# Shaping a helical minibinder against a Bacillota phage protein

The target is a phage protein from Bacillota, possibly a single domain of it. Its binding site is largely helical and hydrophobic, with charged residues around the edges.

Target sequence: MELTLNIYDHAVITKVYKAETYEIKFGTIEDLLEVLDIEKMNDEMELAKMVLQILPKVKPFLKDVFPGLTDEELRNTRIKEMVQVFIELFKYSVDEIKSIGTGEKN

The 83-residue starting binder meets this site with two helices: GEEEEEEIEELEEEIEKLEKFIAFLEEFQRDNAKELIAEAERRGDKRLLHRAKKANVLAALIKLFAKVILRAARRKKKKKKKQ

The predicted pose of the binder on its target:
Amino acid sequence: MELTLNIYDHAVITKVYKAETYEIKFGTIEDLLEVLDIEKMNDEMELAKMVLQILPKVKPFLKDVFPGLTDEELRNTRIKEMVQVFIELFKYSVDEIKSIGTGEKN
Amino acid sequence: GEEEEEEIEELEEEIEKLEKFIAFLEEFQRDNAKELIAEAERRGDKRLLHRAKKANVLAALIKLFAKVILRAARRKKKKKKKQ
């Protein structure tokens, strides 16, 4: 599965990042786990706190996926397209789990 | 007018899709990710543990942003109906 992230200048795509591998560092995963509290997501105040706390941790996460991605380029993405990257990564991660029963996977 | 009704229908469709997706992610985390993480920890299987934690983190991350987007869509729909 190929992942893409579009970088915009107004309505024009100026750059496209592509990735086929999902090398996410353990530290990045642990940093995200520290902020995400599923039980608190139903409370509006706590949801807002999590968004503010998660933003600085999302940047290194996306840089793990797309090496070379800069902070300035991240400011020029669309949130729904960023969420689509997370969705595709999620689908791939589920497939990786299923494939463990058939042998070694990367 | 007719444009405003079409925009409201588009917002309602977006809201419904988000609600269904959030429910799916909640089910995944409740029924699949927690059990798989616990099994990987019990077996000492580091590869399974890493992949299960990654899937669970991704589900939680997607749910966080989906809830933010959902709340914004609901506010926009409510504002348009008052106009």

All structures and binding outcomes here come from computation, not experiment.

## 1. What do F28A/I69Y do, one in each helix?

Result: The design scores below the starting binder, which remains the current lead. Binder F28 rests against target F90 and V94, whereas alanine only grazes F90. Y69, like isoleucine, lies against target K80. Lost hydrophobic packing is a plausible cause, but either substitution could contribute.

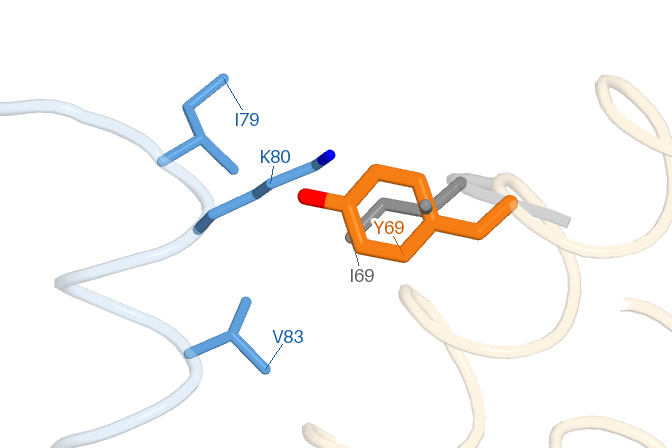
I69Y near target I79, K80 and V83, with the old side chain gray, the new one orange and target residues blue. These views use one predicted model apiece and draw its polar contacts as dashes; some don't hold up in repeat predictions, and the text doesn't count them.

## 2. How does H50F fare in helix 2?

Result: It is predicted to stabilize the complex and becomes the current lead. Both rings contact target F26, but phenylalanine is less polar and probably suits that aromatic neighbor better.

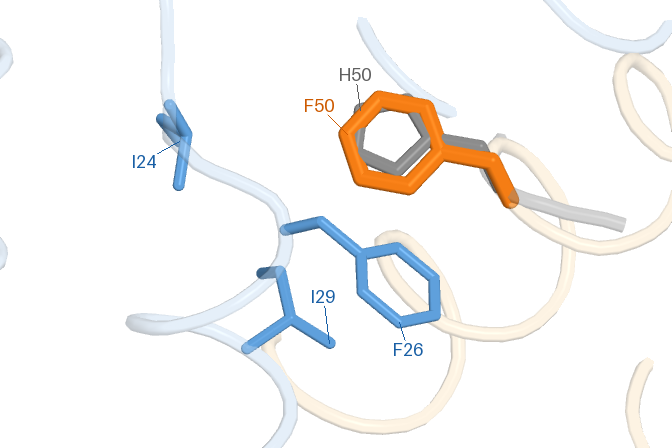
H50F beside target I24, F26 and I29.

## 3. What follows from L61Y in helix 2?

Result: A predicted loss, so leucine stays. Tyrosine keeps leucine's contact with target F86 and adds L32, V35 and V58. Farther along the helix, however, contacts with target L36 and M41 disappear, suggesting that the bulkier ring disturbs the neighboring fit.

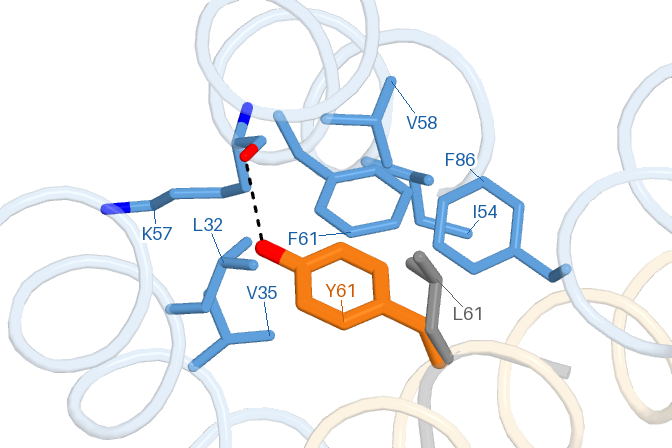
L61Y among target L32, V35, V58 and F86.

## 4. What is the effect of R51Y in helix 2?

Result: The design is inferior by the score and is dropped. Arginine hydrogen-bonds to target S99 and the E96 backbone while lying along E96 and I100. Tyrosine packs against target S93, E96 and I97 without those bonds, and binder K54 loses its salt bridge to E96. This acidic edge appears to prefer a flexible, positive side chain.

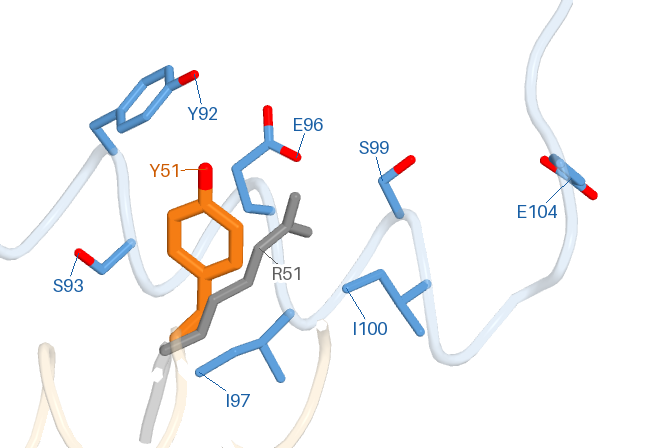
R51Y near target S93, E96, I97, S99 and I100.

## 5. How does E14L in helix 1 compare?

Result: It is predicted to destabilize the complex, so glutamate stays. E14 forms a salt bridge with target K80, while leucine finds no lasting partner. Losing that charge pair probably explains the decline.

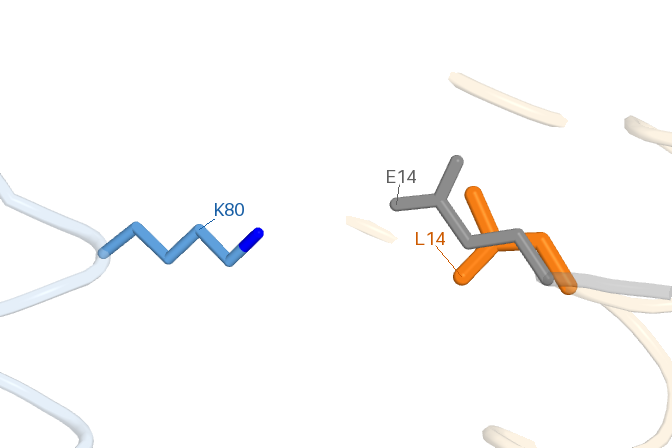
E14L beside target K80.

## 6. What happens with A52I/A55D in helix 2?

Result: A large predicted loss, and neither is kept. Both alanines skim target I97. I52 makes no persistent contact, while D55 hydrogen-bonds to target S93. Binder R51 takes over K54's salt bridge to target E96 and loses its backbone bond and I100 contact. An acid may be unwelcome beside this hydrophobic patch, though the two effects cannot be separated.

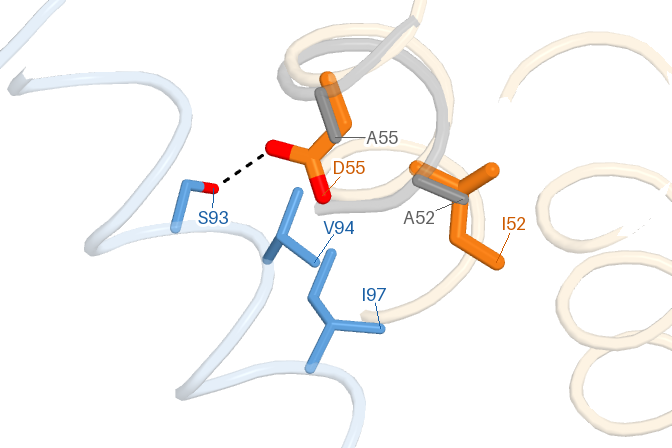
A52I/A55D near target S93, V94 and I97.

## 7. What does R47L do in helix 2?

Result: The design scores level with the current lead, which stands. Arginine's salt bridge to target E104 disappears, and leucine replaces it with nothing. That pair, near the target's chain end, seems dispensable.

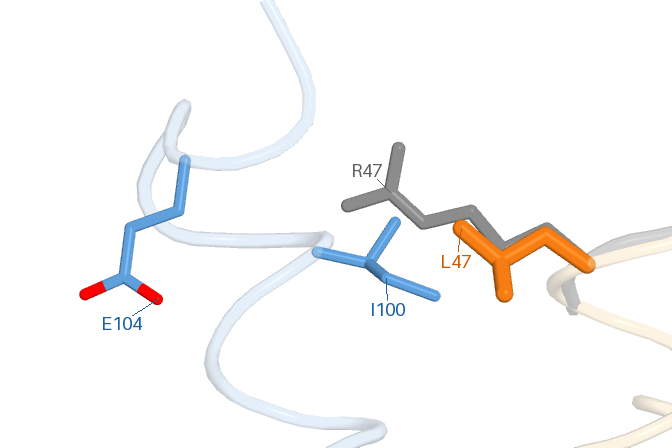
R47L near target I100 and E104.

## 8. How does A55Q fare in helix 2?

Result: No appreciable change is predicted, so alanine stays. Glutamine turns light contacts with target F90, S93 and I97 into real packing and hydrogen-bonds to S93. These additions may be offset elsewhere, as binder F28 leaves target V94 and binder L64 leaves target L36.

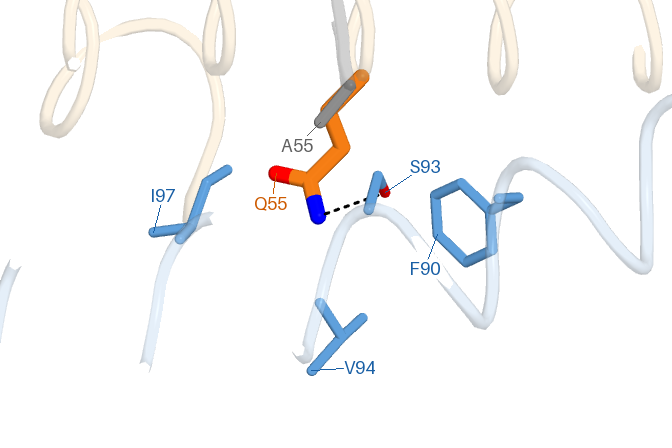
A55Q among target F90, S93, V94 and I97.

## 9. What follows from F21L in helix 1?

Result: A predicted gain, making this the current lead, with H50F retained. Phenylalanine presses against target I87, which leucine only brushes, and binder F65 picks up target V58. The smaller side chain may let the helices settle, but the contacts offer no clear explanation.

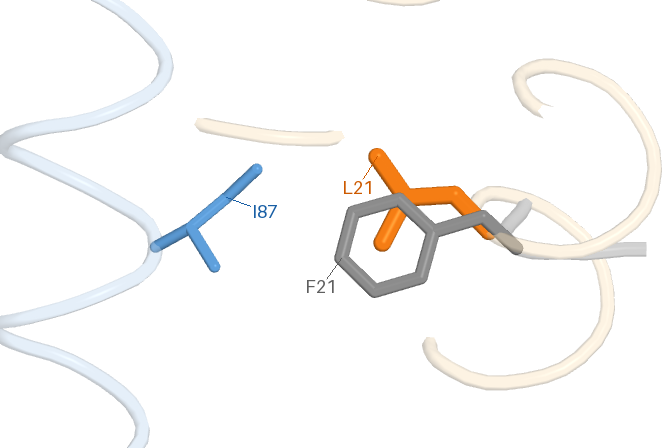
F21L beside target I87.

## 10. What is the effect of L58F in helix 2?

Result: The design ties with the current lead and is not adopted. The ring keeps leucine's contacts with target L89 and F90 and adds I24 and F61, while binder F65 loses target V58. This pocket seems to accept either hydrophobic side chain.

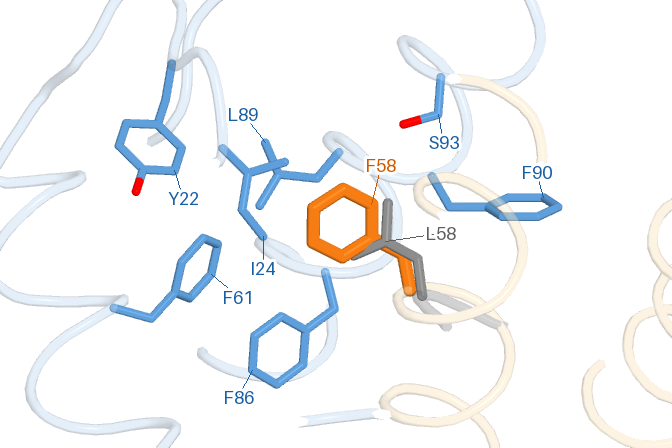
L58F among target I24, F61, L89 and F90.

## 11. How do E26S/K53V, one in each helix, compare?

Result: The design is superior by the score and becomes the current lead. Serine gives up glutamate's faint contact with target N42, and valine, like lysine, just reaches target I29. Binder L61 gains target L32, while binder K63 loses target M41. These small shifts do not explain the improvement, and neither substitution can be credited alone.

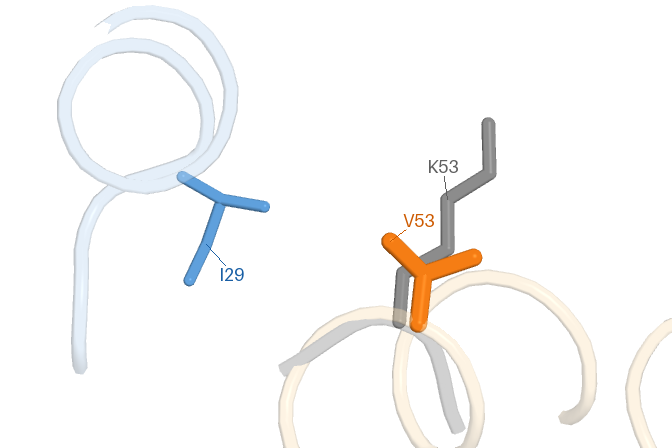
K53V beside target I29.

## 12. What happens with K54E/V68M in helix 2?

Result: The prediction is essentially unchanged, and neither is kept. E54 still lies against target I24, I29 and S93, but trades the E96 salt bridge for a hydrogen bond to S93. Binder R51 gives up its backbone bond and I100 contact, pairing with target E23. Position 68 moves from target L47 to V51 and I79. Gains and losses may cancel.

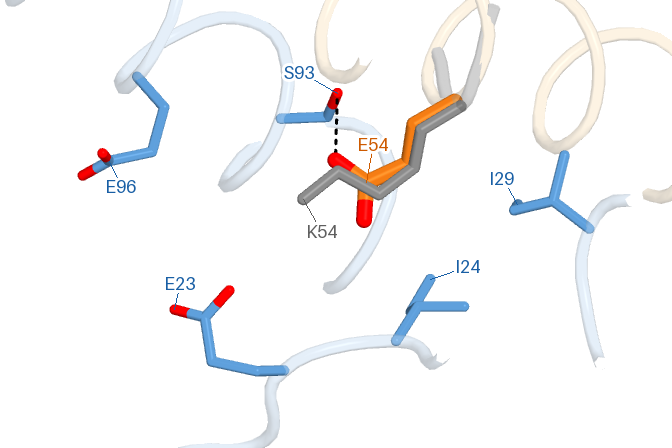
K54E near target E23, I24, I29, S93 and E96.

## 13. What do L61R/F65D do in helix 2?

Result: The design scores far below the current lead and is discarded. Binder L61 contacts target L32 and F86, and binder F65 nestles among target I54, I79, M82, V83 and F86. With both substitutions, the binder cannot be placed reliably. Burying charges in this hydrophobic core is the likely problem, though each one's share is unknown.

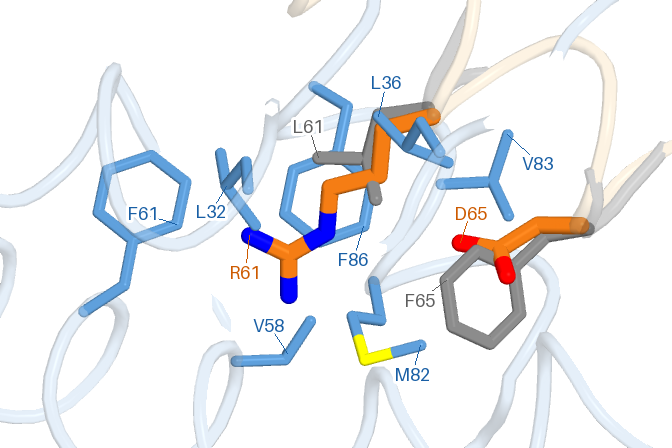
L61R/F65D laid onto the earlier design's pose, near target L32, M82, V83 and F86.

## 14. How does K80L fare near the end of helix 2?

Result: It is neutral by the score, so lysine stays. Neither side chain at binder position 80 holds a contact with the target, which fits the lack of effect.

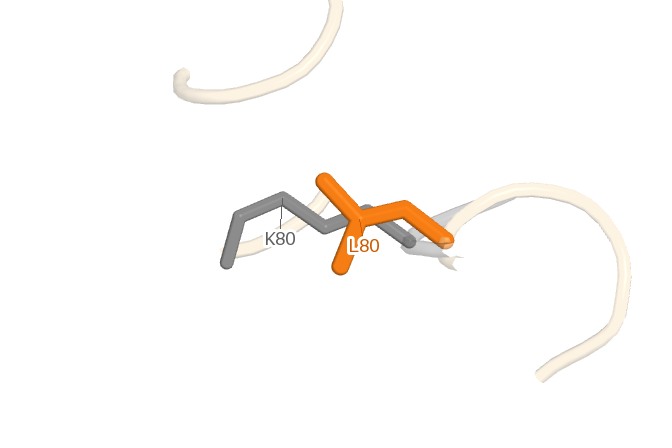
K80L, with no target residue close enough to draw.

## 15. What follows from R51H in helix 2?

Result: It is predicted to destabilize the complex and is dropped. Histidine touches target Y92, E96 and I97 but gives up arginine's I100 contact and bond to the E96 backbone. Binder F50 and K54 also lose packing. As with tyrosine, a mostly uncharged ring seems a poor replacement for arginine's reach and charge.

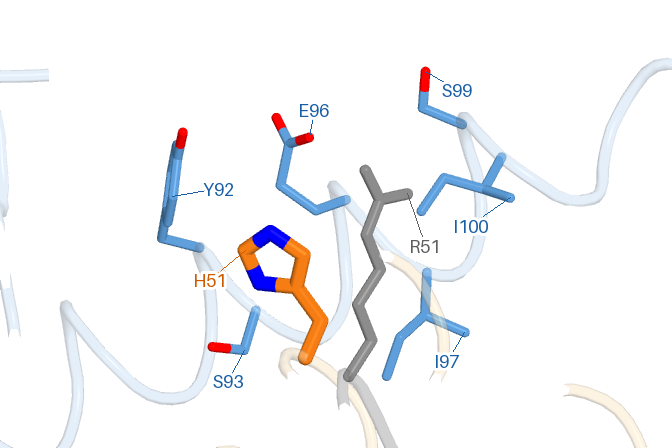
R51H near target Y92, E96, I97 and I100.

## 16. What is the effect of I69Y alone?

Result: A predicted loss, so isoleucine stays. Tyrosine keeps the contacts with target I79 and K80 and adds a hydrogen bond to that lysine's backbone. Yet binder K54 loses target S93 and binder L61 loses target L32, so the ring may shift the helix. It could also have contributed to the decline in design 1.

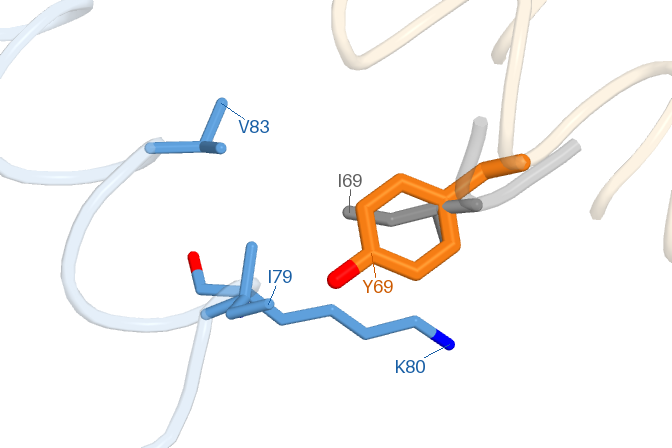
I69Y near target I79, K80 and V83.

## 17. What happens with V53S/A55Y in helix 2?

Result: The design is far inferior by the score, and neither is kept. Serine, like valine, only grazes target I29. Tyrosine packs against target S93, V94 and I97, far more than alanine does, while binder F24, R51 and K54 each lose an interaction. Crowding is plausible, although serine's low helix propensity could also matter.

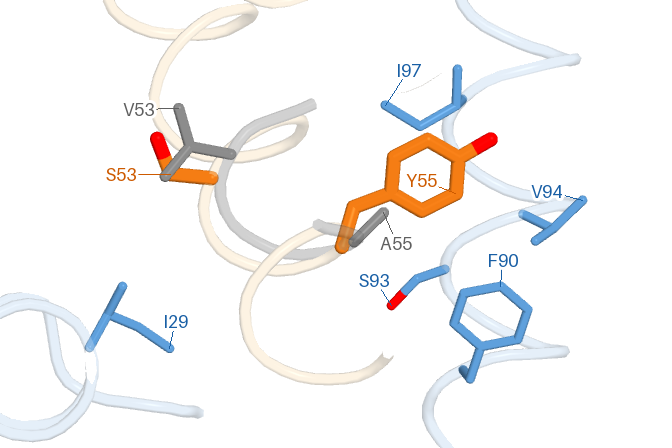
V53S/A55Y near target I29, S93, V94 and I97.

## 18. How does F28R in helix 1 compare?

Result: A large predicted loss leaves the current lead in place. Arginine keeps none of phenylalanine's packing against target F90 and V94, and neighboring binder F24 also loses F90. This patch appears to need a sizable hydrophobic partner, consistent with design 1.

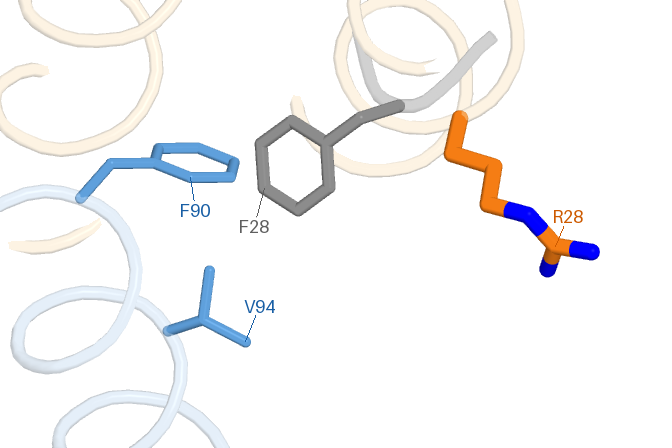
F28R beside target F90 and V94.

## What does this target want from a binder?

The best overall is design 11, carrying F21L/E26S/H50F/K53V. It scores far above the start, with a confidently predicted interface.

Final sequence: GEEEEEEIEELEEEIEKLEKLIAFLSEFQRDNAKELIAEAERRGDKRLLFRAVKANVLAALIKLFAKVILRAARRKKKKKKKQ

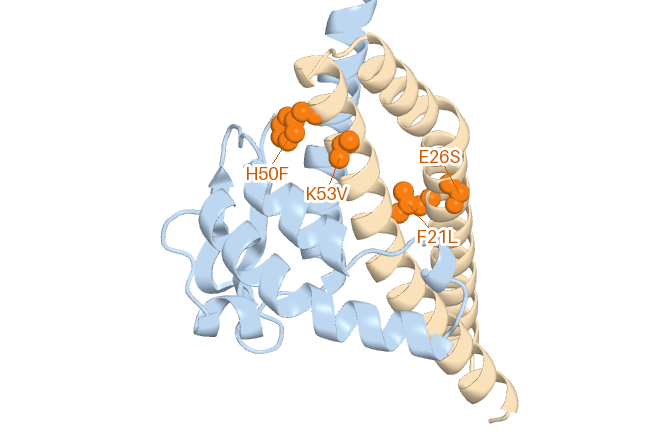
The final complex, with the target pale blue, the binder pale orange and side chains that differ from the start as orange spheres.

The predictions favor a hydrophobic face on helix 2, where binder V57, L58, L61, I62, L64 and F65 cover the target surface around L32, I54, F86 and F90. From helix 1, binder F24, L25 and especially F28 close over target F90. Phenylalanine is preferred to histidine at binder position 50, opposite target F26, and leucine to phenylalanine at 21. Position 58 accepts either leucine or phenylalanine.

At the edges, the predictions favor binder E14 opposite target K80 and binder R51 beside target E96, whereas the salt bridge from binder R47 looks optional. Position 55 accepts alanine or glutamine.

They disfavor charge at binder position 28 or at 61 and 65 together, tyrosine at 61 or 69, and tyrosine or histidine at 51. Aspartate and tyrosine at 55 are suspect, though each appears only alongside another substitution. Extra contacts at one position bring little predicted benefit when they come with losses elsewhere.